# Mutating a minibinder against an EB domain-containing protein

The target was an EB domain-containing protein from Cucujiformia, possibly a single domain of it.

Target sequence: MDYSILTLTFCLSITVCAQQLGKINDKCRTVQECGNFGYLCARNRTCQCLHPLYVPNKEGEECVGIIDQKCRYDSHCIEGAFCEGQKICKCKDYLYPNEDGLCSSHS

Starting binder sequence: NFDRLIERVRELRGENSIRQLAAIIKAMLREAIAELEREGGEENAKAIKRLRQIIAVLTTQGDEFQSPREIIEFVVFQLQ

The predicted pose of the binder on its target:
């Protein structure tokens, strides 16, 4: 039995083991195993974004909210947006929301 | 504010299938939209937009929820 197996077994035995929340396509049994905002645990047991309000970020790894979605941190919002008042995604200065709720320089 | 709508959504029972529950909630939200449209105003336009966004998720992703409770919790979260 190698050391890696013992470490994984020990971690699973501790109820307070700190685990990173699941990203897009990570396996899940419940939505609580996925990121904090904008995920569901799909029927195929993977973390997916709650389209169309939450979409993959540019790296395709995490779900981010379009304009007017709830948030806590700027990283919860689409590119070009920030989390105004730690509550709601808004476009940064000089950017405007389009029909898809994304931020662009076009009006 | 959506307090009465939240109460109505929370009172829905889990006896319905996920598809039936999504359809019931969408009908409730469309009814609320119609009332807000009759009243008009800028504040109601924002409320209508929020309700339409919830309907869009239920239309696109309704079958991907694993339980009636998850649909209810999602809708309540969006209405708060």
């Amino acid at each position: 039995m190698d050391y890696s197996i013992l470490t994984l077994t020990f971690c699973l035995s501790i109820t307070v083991c700190a685990q990173q929340l699941g990203k897009i396509n990570d396996k899940c049994r419940t939505v609580q195993e996925c990121g904090n905002f904008g995920y569901l645990c799909a029927r195929n047991r993977t973390c997916q974004c709650l389209h169309p309000l939450y979409v993959p970020n540019k790296e395709g790894e995490e779900c981010v909210g379009i304009i007017d979605q709830k948030c806590r941190y700027d990283s919860h919002c689409i590119e070009g947006a920030f989390c105004e008042g730690q509550k709601i995604c808004k476009c940064k200065d000089y950017l405007y929301p389009n029909e898809d709720g994304l931020c662009s320089s076009h009006s | 504010n959506f307090d009465r709508l939240i109460e109505r959504v929370r009172e829905l029972r889990g006896e319905n299938s996920i598809r039936q529950l999504a359809a019931i909630i969408k009908a409730m939200l469309r009814e609320a939209i119609a009332e807000l449209e009759r009243e008009g105003g800028e504040e109601n336009a924002k409320a209508i937009k929020r309700l339409r966004q919830i309907i869009a998720v239920l239309t696109t992703q309704g079958d991907e929820f694993q339980s009636p409770r998850e649909i209810i919790e999602f809708v309540v979260f969006q209405l708060q």

All structures and binding outcomes here were computed, and none was confirmed by experiment.

## Helix 3 and the loop that follows it

Round 1 introduced I18N and V57H into the binder, and predicted binding was much weaker. Binder V57, in helix 3, had packed against target L53, while I18, in helix 2, only grazed target R43. The variant could not be placed reliably on the target. A larger, polar histidine may have suited the leucine poorly, but the two mutations were not tested separately.

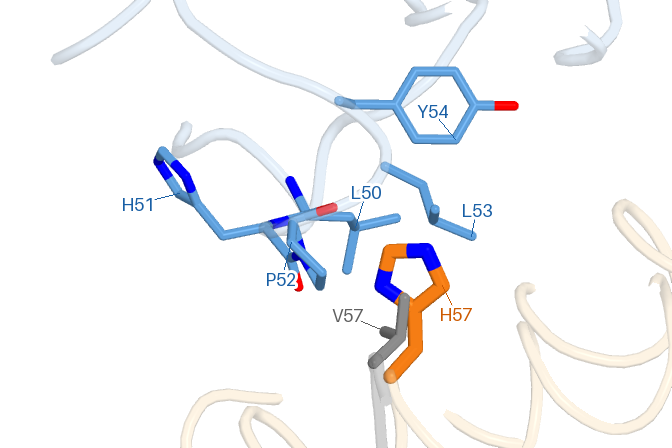
V57H is shown near target L50, H51, P52, L53 and Y54, with the old side chain gray, the new one orange and target residues blue. These views use one predicted model apiece and draw its polar contacts as dashes; the description keeps to bonds found in a majority of the models.

Round 2 combined I18M, R50F, F65V and E70Y, and the model judged the variant far less likely to bind. Binder R50 had hydrogen-bonded to the backbone of target D68, despite lying near the like charge of target K70. Binder F65, in the loop, had rested on target L50, while I18 and E70 were marginal contacts. No dependable complex emerged. Phenylalanine cannot supply arginine's hydrogen bond and valine has less reach than phenylalanine, so either loss could have contributed.

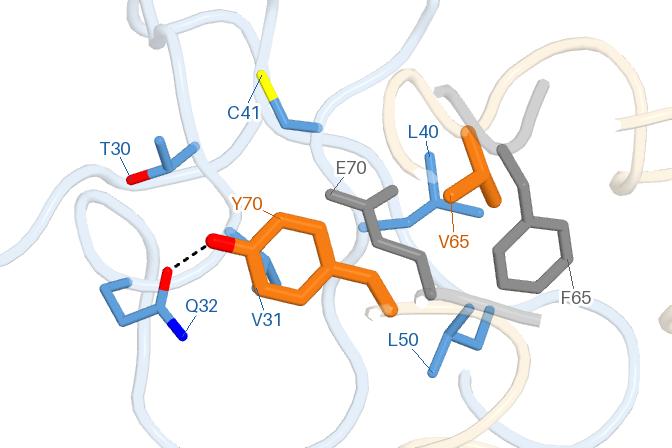
E70Y and F65V are shown with target T30, V31, Q32, L40, C41 and L50.

In round 3, V57F, Q61K, E64L and Q66I together were predicted to be very harmful. Binder Q61, E64 and Q66 had hydrogen-bonded to the target backbone at C49, R43 and C41/A42, respectively. Replacing all three while enlarging the residue against target L53 probably disturbed too much of the surface, and the binding geometry became uncertain.

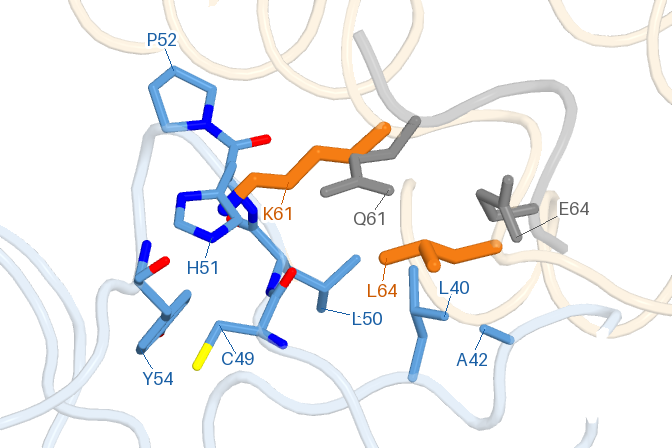
Q61K and E64L, with the variant laid onto the parent's pose, are shown near target L40, A42, C49, L50, H51 and P52.

Round 4 paired T60I with Q66L, and predicted binding was stronger. Binder T60 had only brushed target H51 and P52, whereas isoleucine packed against the proline ring. In the loop, L66 gave up glutamine's hydrogen bonds but packed along target C41, A42, R43 and R45. Arginine has a hydrocarbon stem beneath its charged tip, so it can accommodate a leucine neighbor.

Binder E64 and F65 also gained backbone hydrogen bonds with target R43, while Q61 and E64 lost their packing on target L40. Better nonpolar contact plausibly explained the gain, although its division between the mutations was unknown. Both entered the parent sequence.

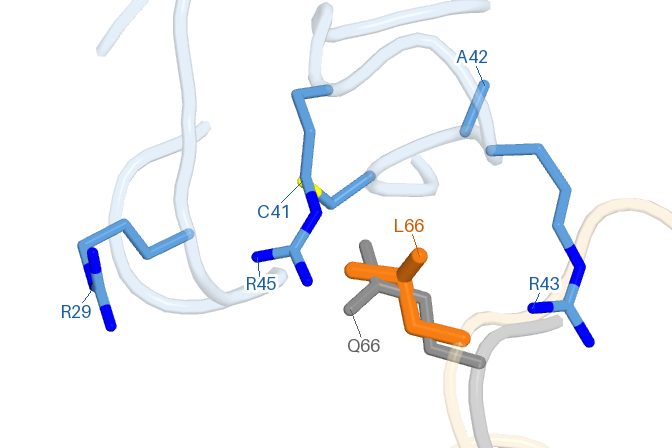
Q66L is shown with target R29, C41, A42, R43 and R45.

The round 5 variant, carrying Q53N, F65E, E70A and Q80N, was far inferior by the score. Binder Q53 had packed on target L53 and hydrogen-bonded to Q69, while E70 and Q80 made only glancing contact. The model found no convincing arrangement for the new complex. Exchanging the ring of binder F65 for a carboxylate beside target L50 was a likely liability, and the shorter N53 may also have fallen short of its partners.

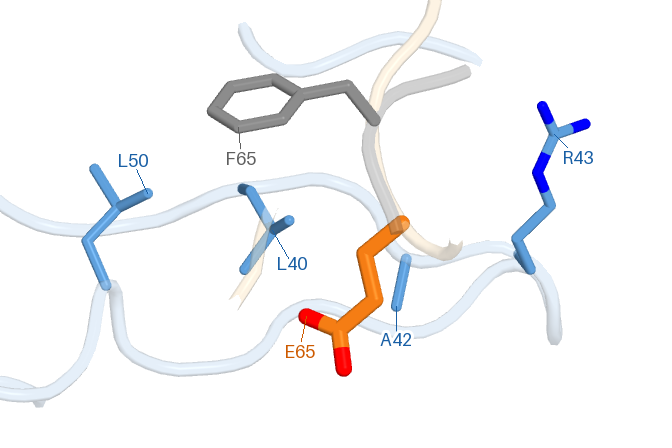
F65E, with the variant superimposed on the parent's pose, is shown near target L40, A42, R43 and L50.

Round 6 tested S67H alone, and it was predicted to be helpful. Serine at this binder loop position had made no lasting contact, but histidine hydrogen-bonded to the backbone of target R29, presumably because it reached farther. Binder F65 gained packing on target L40, and L66 formed a backbone-to-backbone hydrogen bond with target C41. Some hydrogen bonds from binder residues 63–65 to target R43 disappeared, suggesting that the loop had resettled. H67 was carried forward.

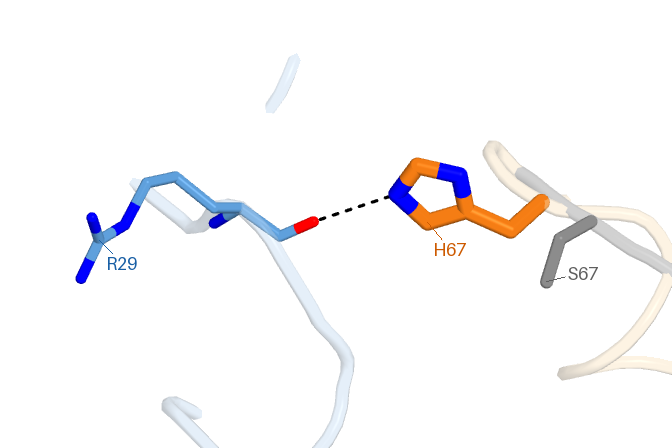
S67H is shown beside target R29.

With V57G, I60F, E64L and H67D in round 7, predicted binding became much weaker. Glycine removed the binder side chain that had met target L53 and could have loosened helix 3. Phenylalanine added bulk where I60 had met target P52, and aspartate replaced the histidine that had reached target R29. Binder E64 had bonded through its backbone, so the effect of leucine there was less obvious. Without a trustworthy complex, these possibilities could not be separated.

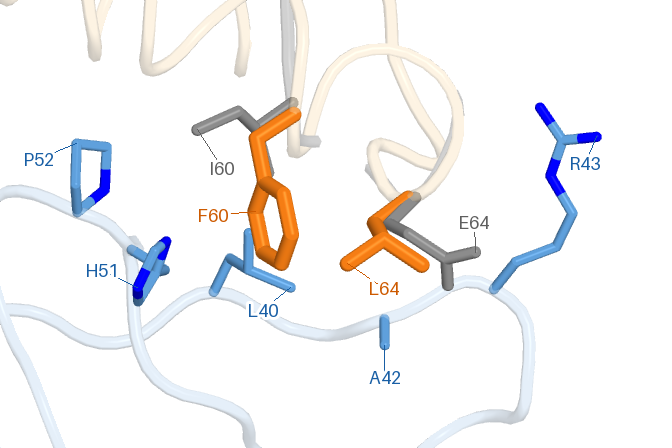
E64L and I60F are shown with target L40, A42, R43, H51 and P52.

## Helix 2, the loop and helix 4

Round 8 made the mutation I24R, which was predicted to be harmless but brought no gain. Neither side chain at this helix 2 position kept contact with the target, which probably explained why so large a chemical change mattered so little. The parent sequence retained I24.

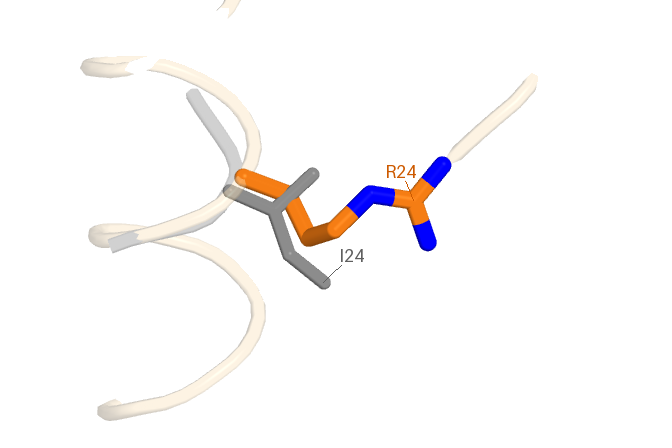
I24R is shown with no target residue close enough to be drawn.

Round 9 brought together F65M, E70S, E73D and F77K, leaving the design far less likely to bind, by the model. Binder F65 had covered target L40 and L50. In helix 4, E70 had packed on target V31 and hydrogen-bonded to its backbone, E73 had bonded to target Q32, and F77 had packed on target F37 and K70. The variant had no well-defined placement. Losing both aromatic rings and setting a lysine near target K70 were plausible causes, though neither was isolated.

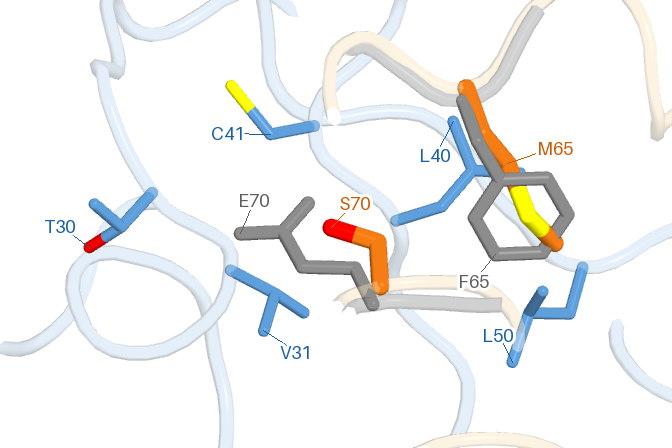
F65M and E70S are shown with target T30, V31, L40, C41 and L50.

In round 10, L66K and Q80R produced a design that was far inferior by the score. Binder K66 still packed on target C41, A42 and R43, but it brought a positive charge close to target R45 and lacked leucine's backbone hydrogen bond with C41. It bonded to the backbone of target R29, while binder H67 lost its own bond there.

Binder R80 preserved the backbone hydrogen bond to target K70, and new contacts elsewhere, including binder Q78 with target Y54, did not offset the decline. Charge repulsion and a disturbed loop offered the likeliest explanation, although R80 could have shared responsibility.

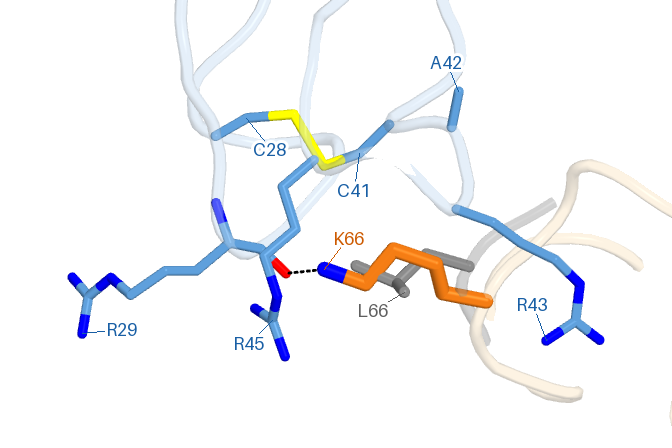
L66K is shown with target C28, R29, C41, A42, R43 and R45.

After A23S in round 11, predicted binding was essentially unchanged. The added hydroxyl sat in binder helix 2, where neither alanine nor serine engaged the target consistently. The mutation was not kept.

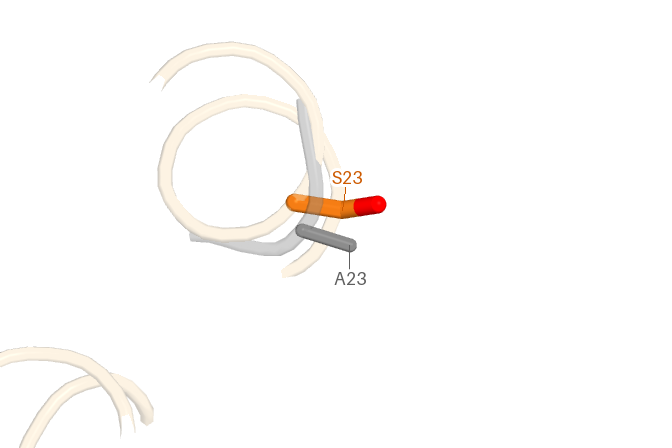
A23S is shown with no target residue near enough to appear.

Round 12 combined F65Y with E73I, and the pair was predicted to be very harmful. Tyrosine preserved the binder's ring but added a hydroxyl where F65 had packed on target L40 and L50. Isoleucine could not reproduce the hydrogen bond from binder E73 to target Q32. No reliable complex was obtained. A hydroxyl is costly to bury without a partner, but position 65 could not be blamed on this evidence alone.

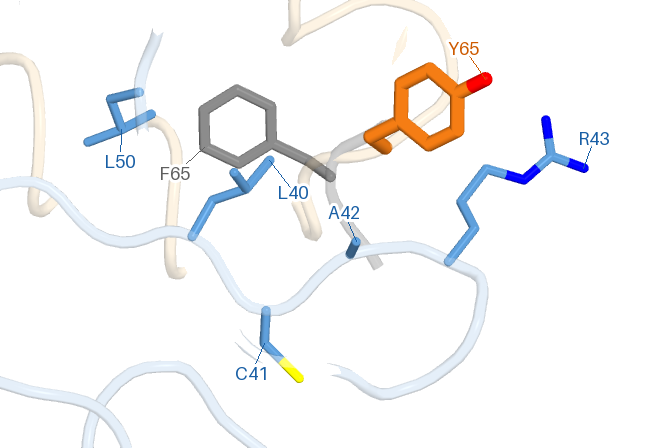
F65Y, with the variant overlaid on the parent's pose, is shown near target L40, C41, A42, R43 and L50.

The round 13 mutations, E43R and E70D, gave a design that was superior by the score. Binder position 43, in helix 3, had no persistent target contact before or after its charge was reversed. In helix 4, D70 still packed on target V31 but lost glutamate's hydrogen bond to that residue's backbone. The contacts did not explain the improvement. Both mutations joined the parent sequence.

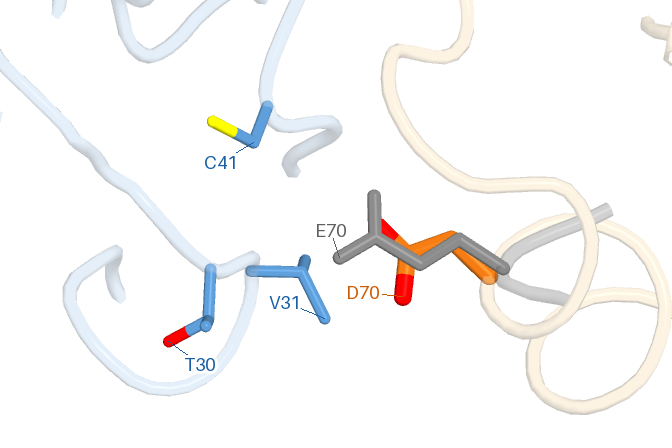
E70D is shown with target T30, V31 and C41.

## Helix 3 and the neighboring helices

Round 14 introduced K26L, E39Q, Q53E and E73N, and the model rated the variant more likely to bind. Binder Q53 had by then lost its hydrogen bond to target Q69. Glutamate restored it while still packing on target L53, as its similar length and hydrogen-bond-accepting carboxylate would allow.

Binder positions 26 and 39, in helix 2, remained without regular target contact, and N73 gave up a faint contact with target V31 and Q32. E53 thus offered the clearest structural explanation, but its contribution was not isolated. All four mutations were carried forward.

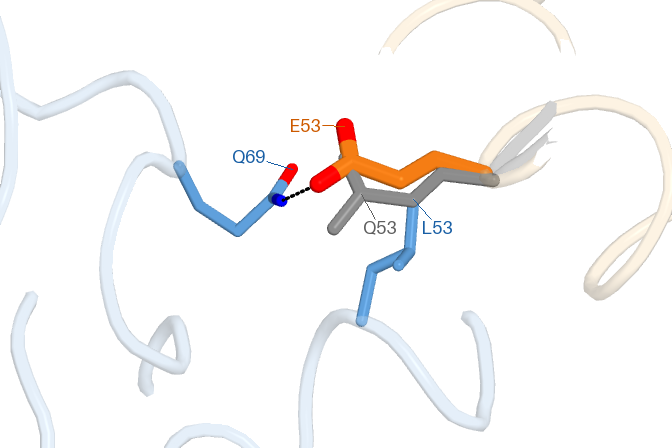
Q53E is shown with target L53 and Q69.

Round 15 tested I25T, which was neutral by the score. This helix 2 position made no sustained target contact with either side chain, so the added polarity apparently had little bearing on the interface. The parent sequence stayed as it was.

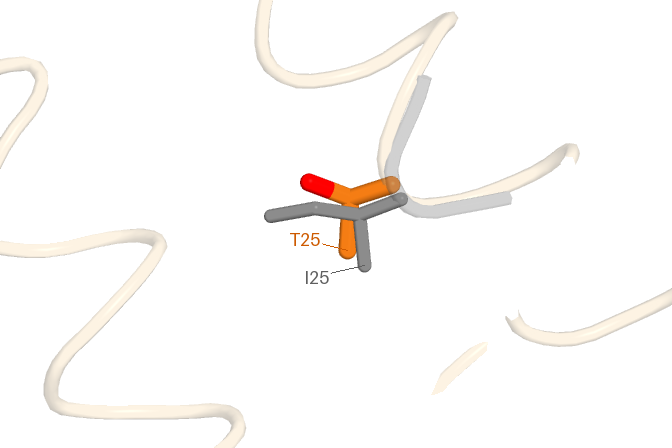
I25T is shown with no target residue within drawing range.

In round 16, E53K and E64A made predicted binding weaker. Binder K53 still packed on target L53 but lost the hydrogen bond to Q69, and the salt bridge between binder K49 and target D68 also disappeared. Binder A64 kept the backbone-to-backbone hydrogen bond with target R43. New contacts from binder V57 to target L50 and from binder D63 to target R43 did not compensate. The lost bonds pointed toward the charge reversal at position 53, without proving it responsible.

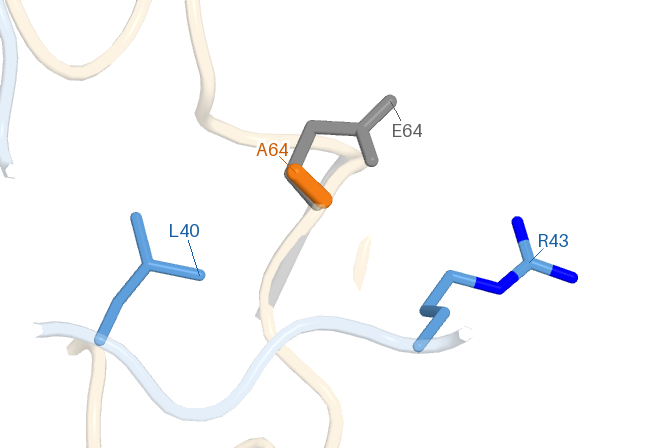
E64A is shown with target L40 and R43.

Round 17 made E64K alone, and it was predicted to be harmless, with no clear benefit. The backbone hydrogen bond with target R43 survived the charge reversal, and binder Q61 gained packing on target L40. Position 64 therefore seemed to act mainly through its backbone, which strengthened the suspicion that K53 had caused the preceding decline. The parent sequence kept E64.

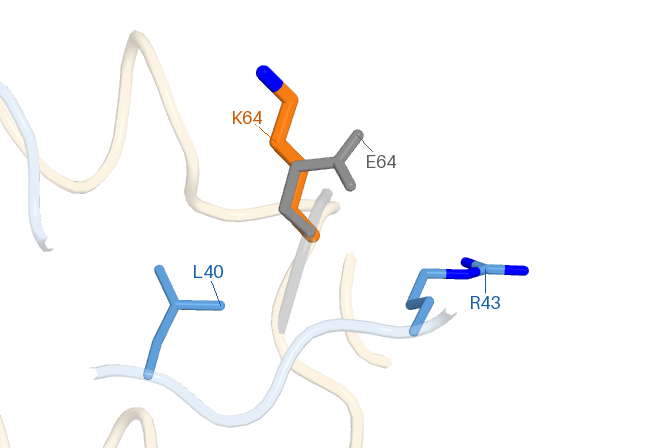
E64K is shown with target L40 and R43.

## The interface as a whole

The best design was the one from round 14, carrying K26L, E39Q, E43R, Q53E, T60I, Q66L, S67H, E70D and E73N. Its predicted binding was much stronger than that of the starting design, and its interface was modelled with confidence.

Final binder sequence: NFDRLIERVRELRGENSIRQLAAIILAMLREAIAELERQGGERNAKAIKRLREIIAVLTIQGDEFLHPRDIINFVVFQLQ

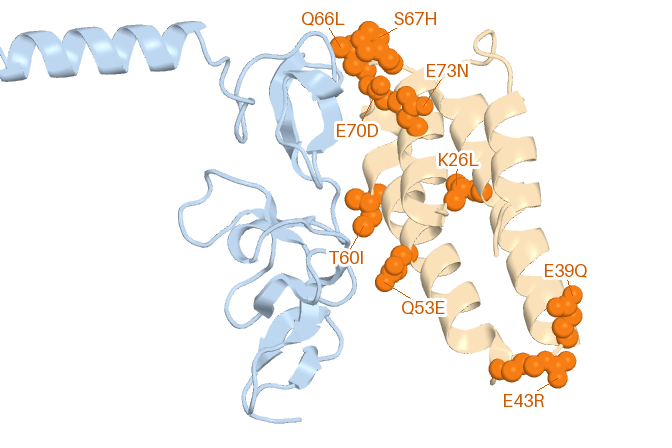
The final complex is shown with the target pale blue, the binder pale orange and the side chains that differ from the start as orange spheres.

The predictions favored a nonpolar center, with binder A56 and I60 on target P52, V57 on target L53, and F65 and F74 on target L50. Binder F65 also covered target L40, L66 lay along target C41, R43 and R45, and F77 met target F37 and K70. Around this center they favored polar partners: binder K49 for target D68, E53 for Q69, Q61 for the backbone of C49 and H51, and H67 for the backbone of R29, with D70 resting on V31. Binder positions 63, 64 and 66 supplied backbone hydrogen bonds, and position 64 tolerated either charge.

The predictions argued against lysine at binder position 66, beside the target's arginines, and at position 53. Every variant that replaced binder V57 or F65 also fared much worse. These warnings all came from combined mutations, so they were less certain than the isolated gain from H67. Single mutations at binder positions 23–25, away from the target, offered no predicted advantage.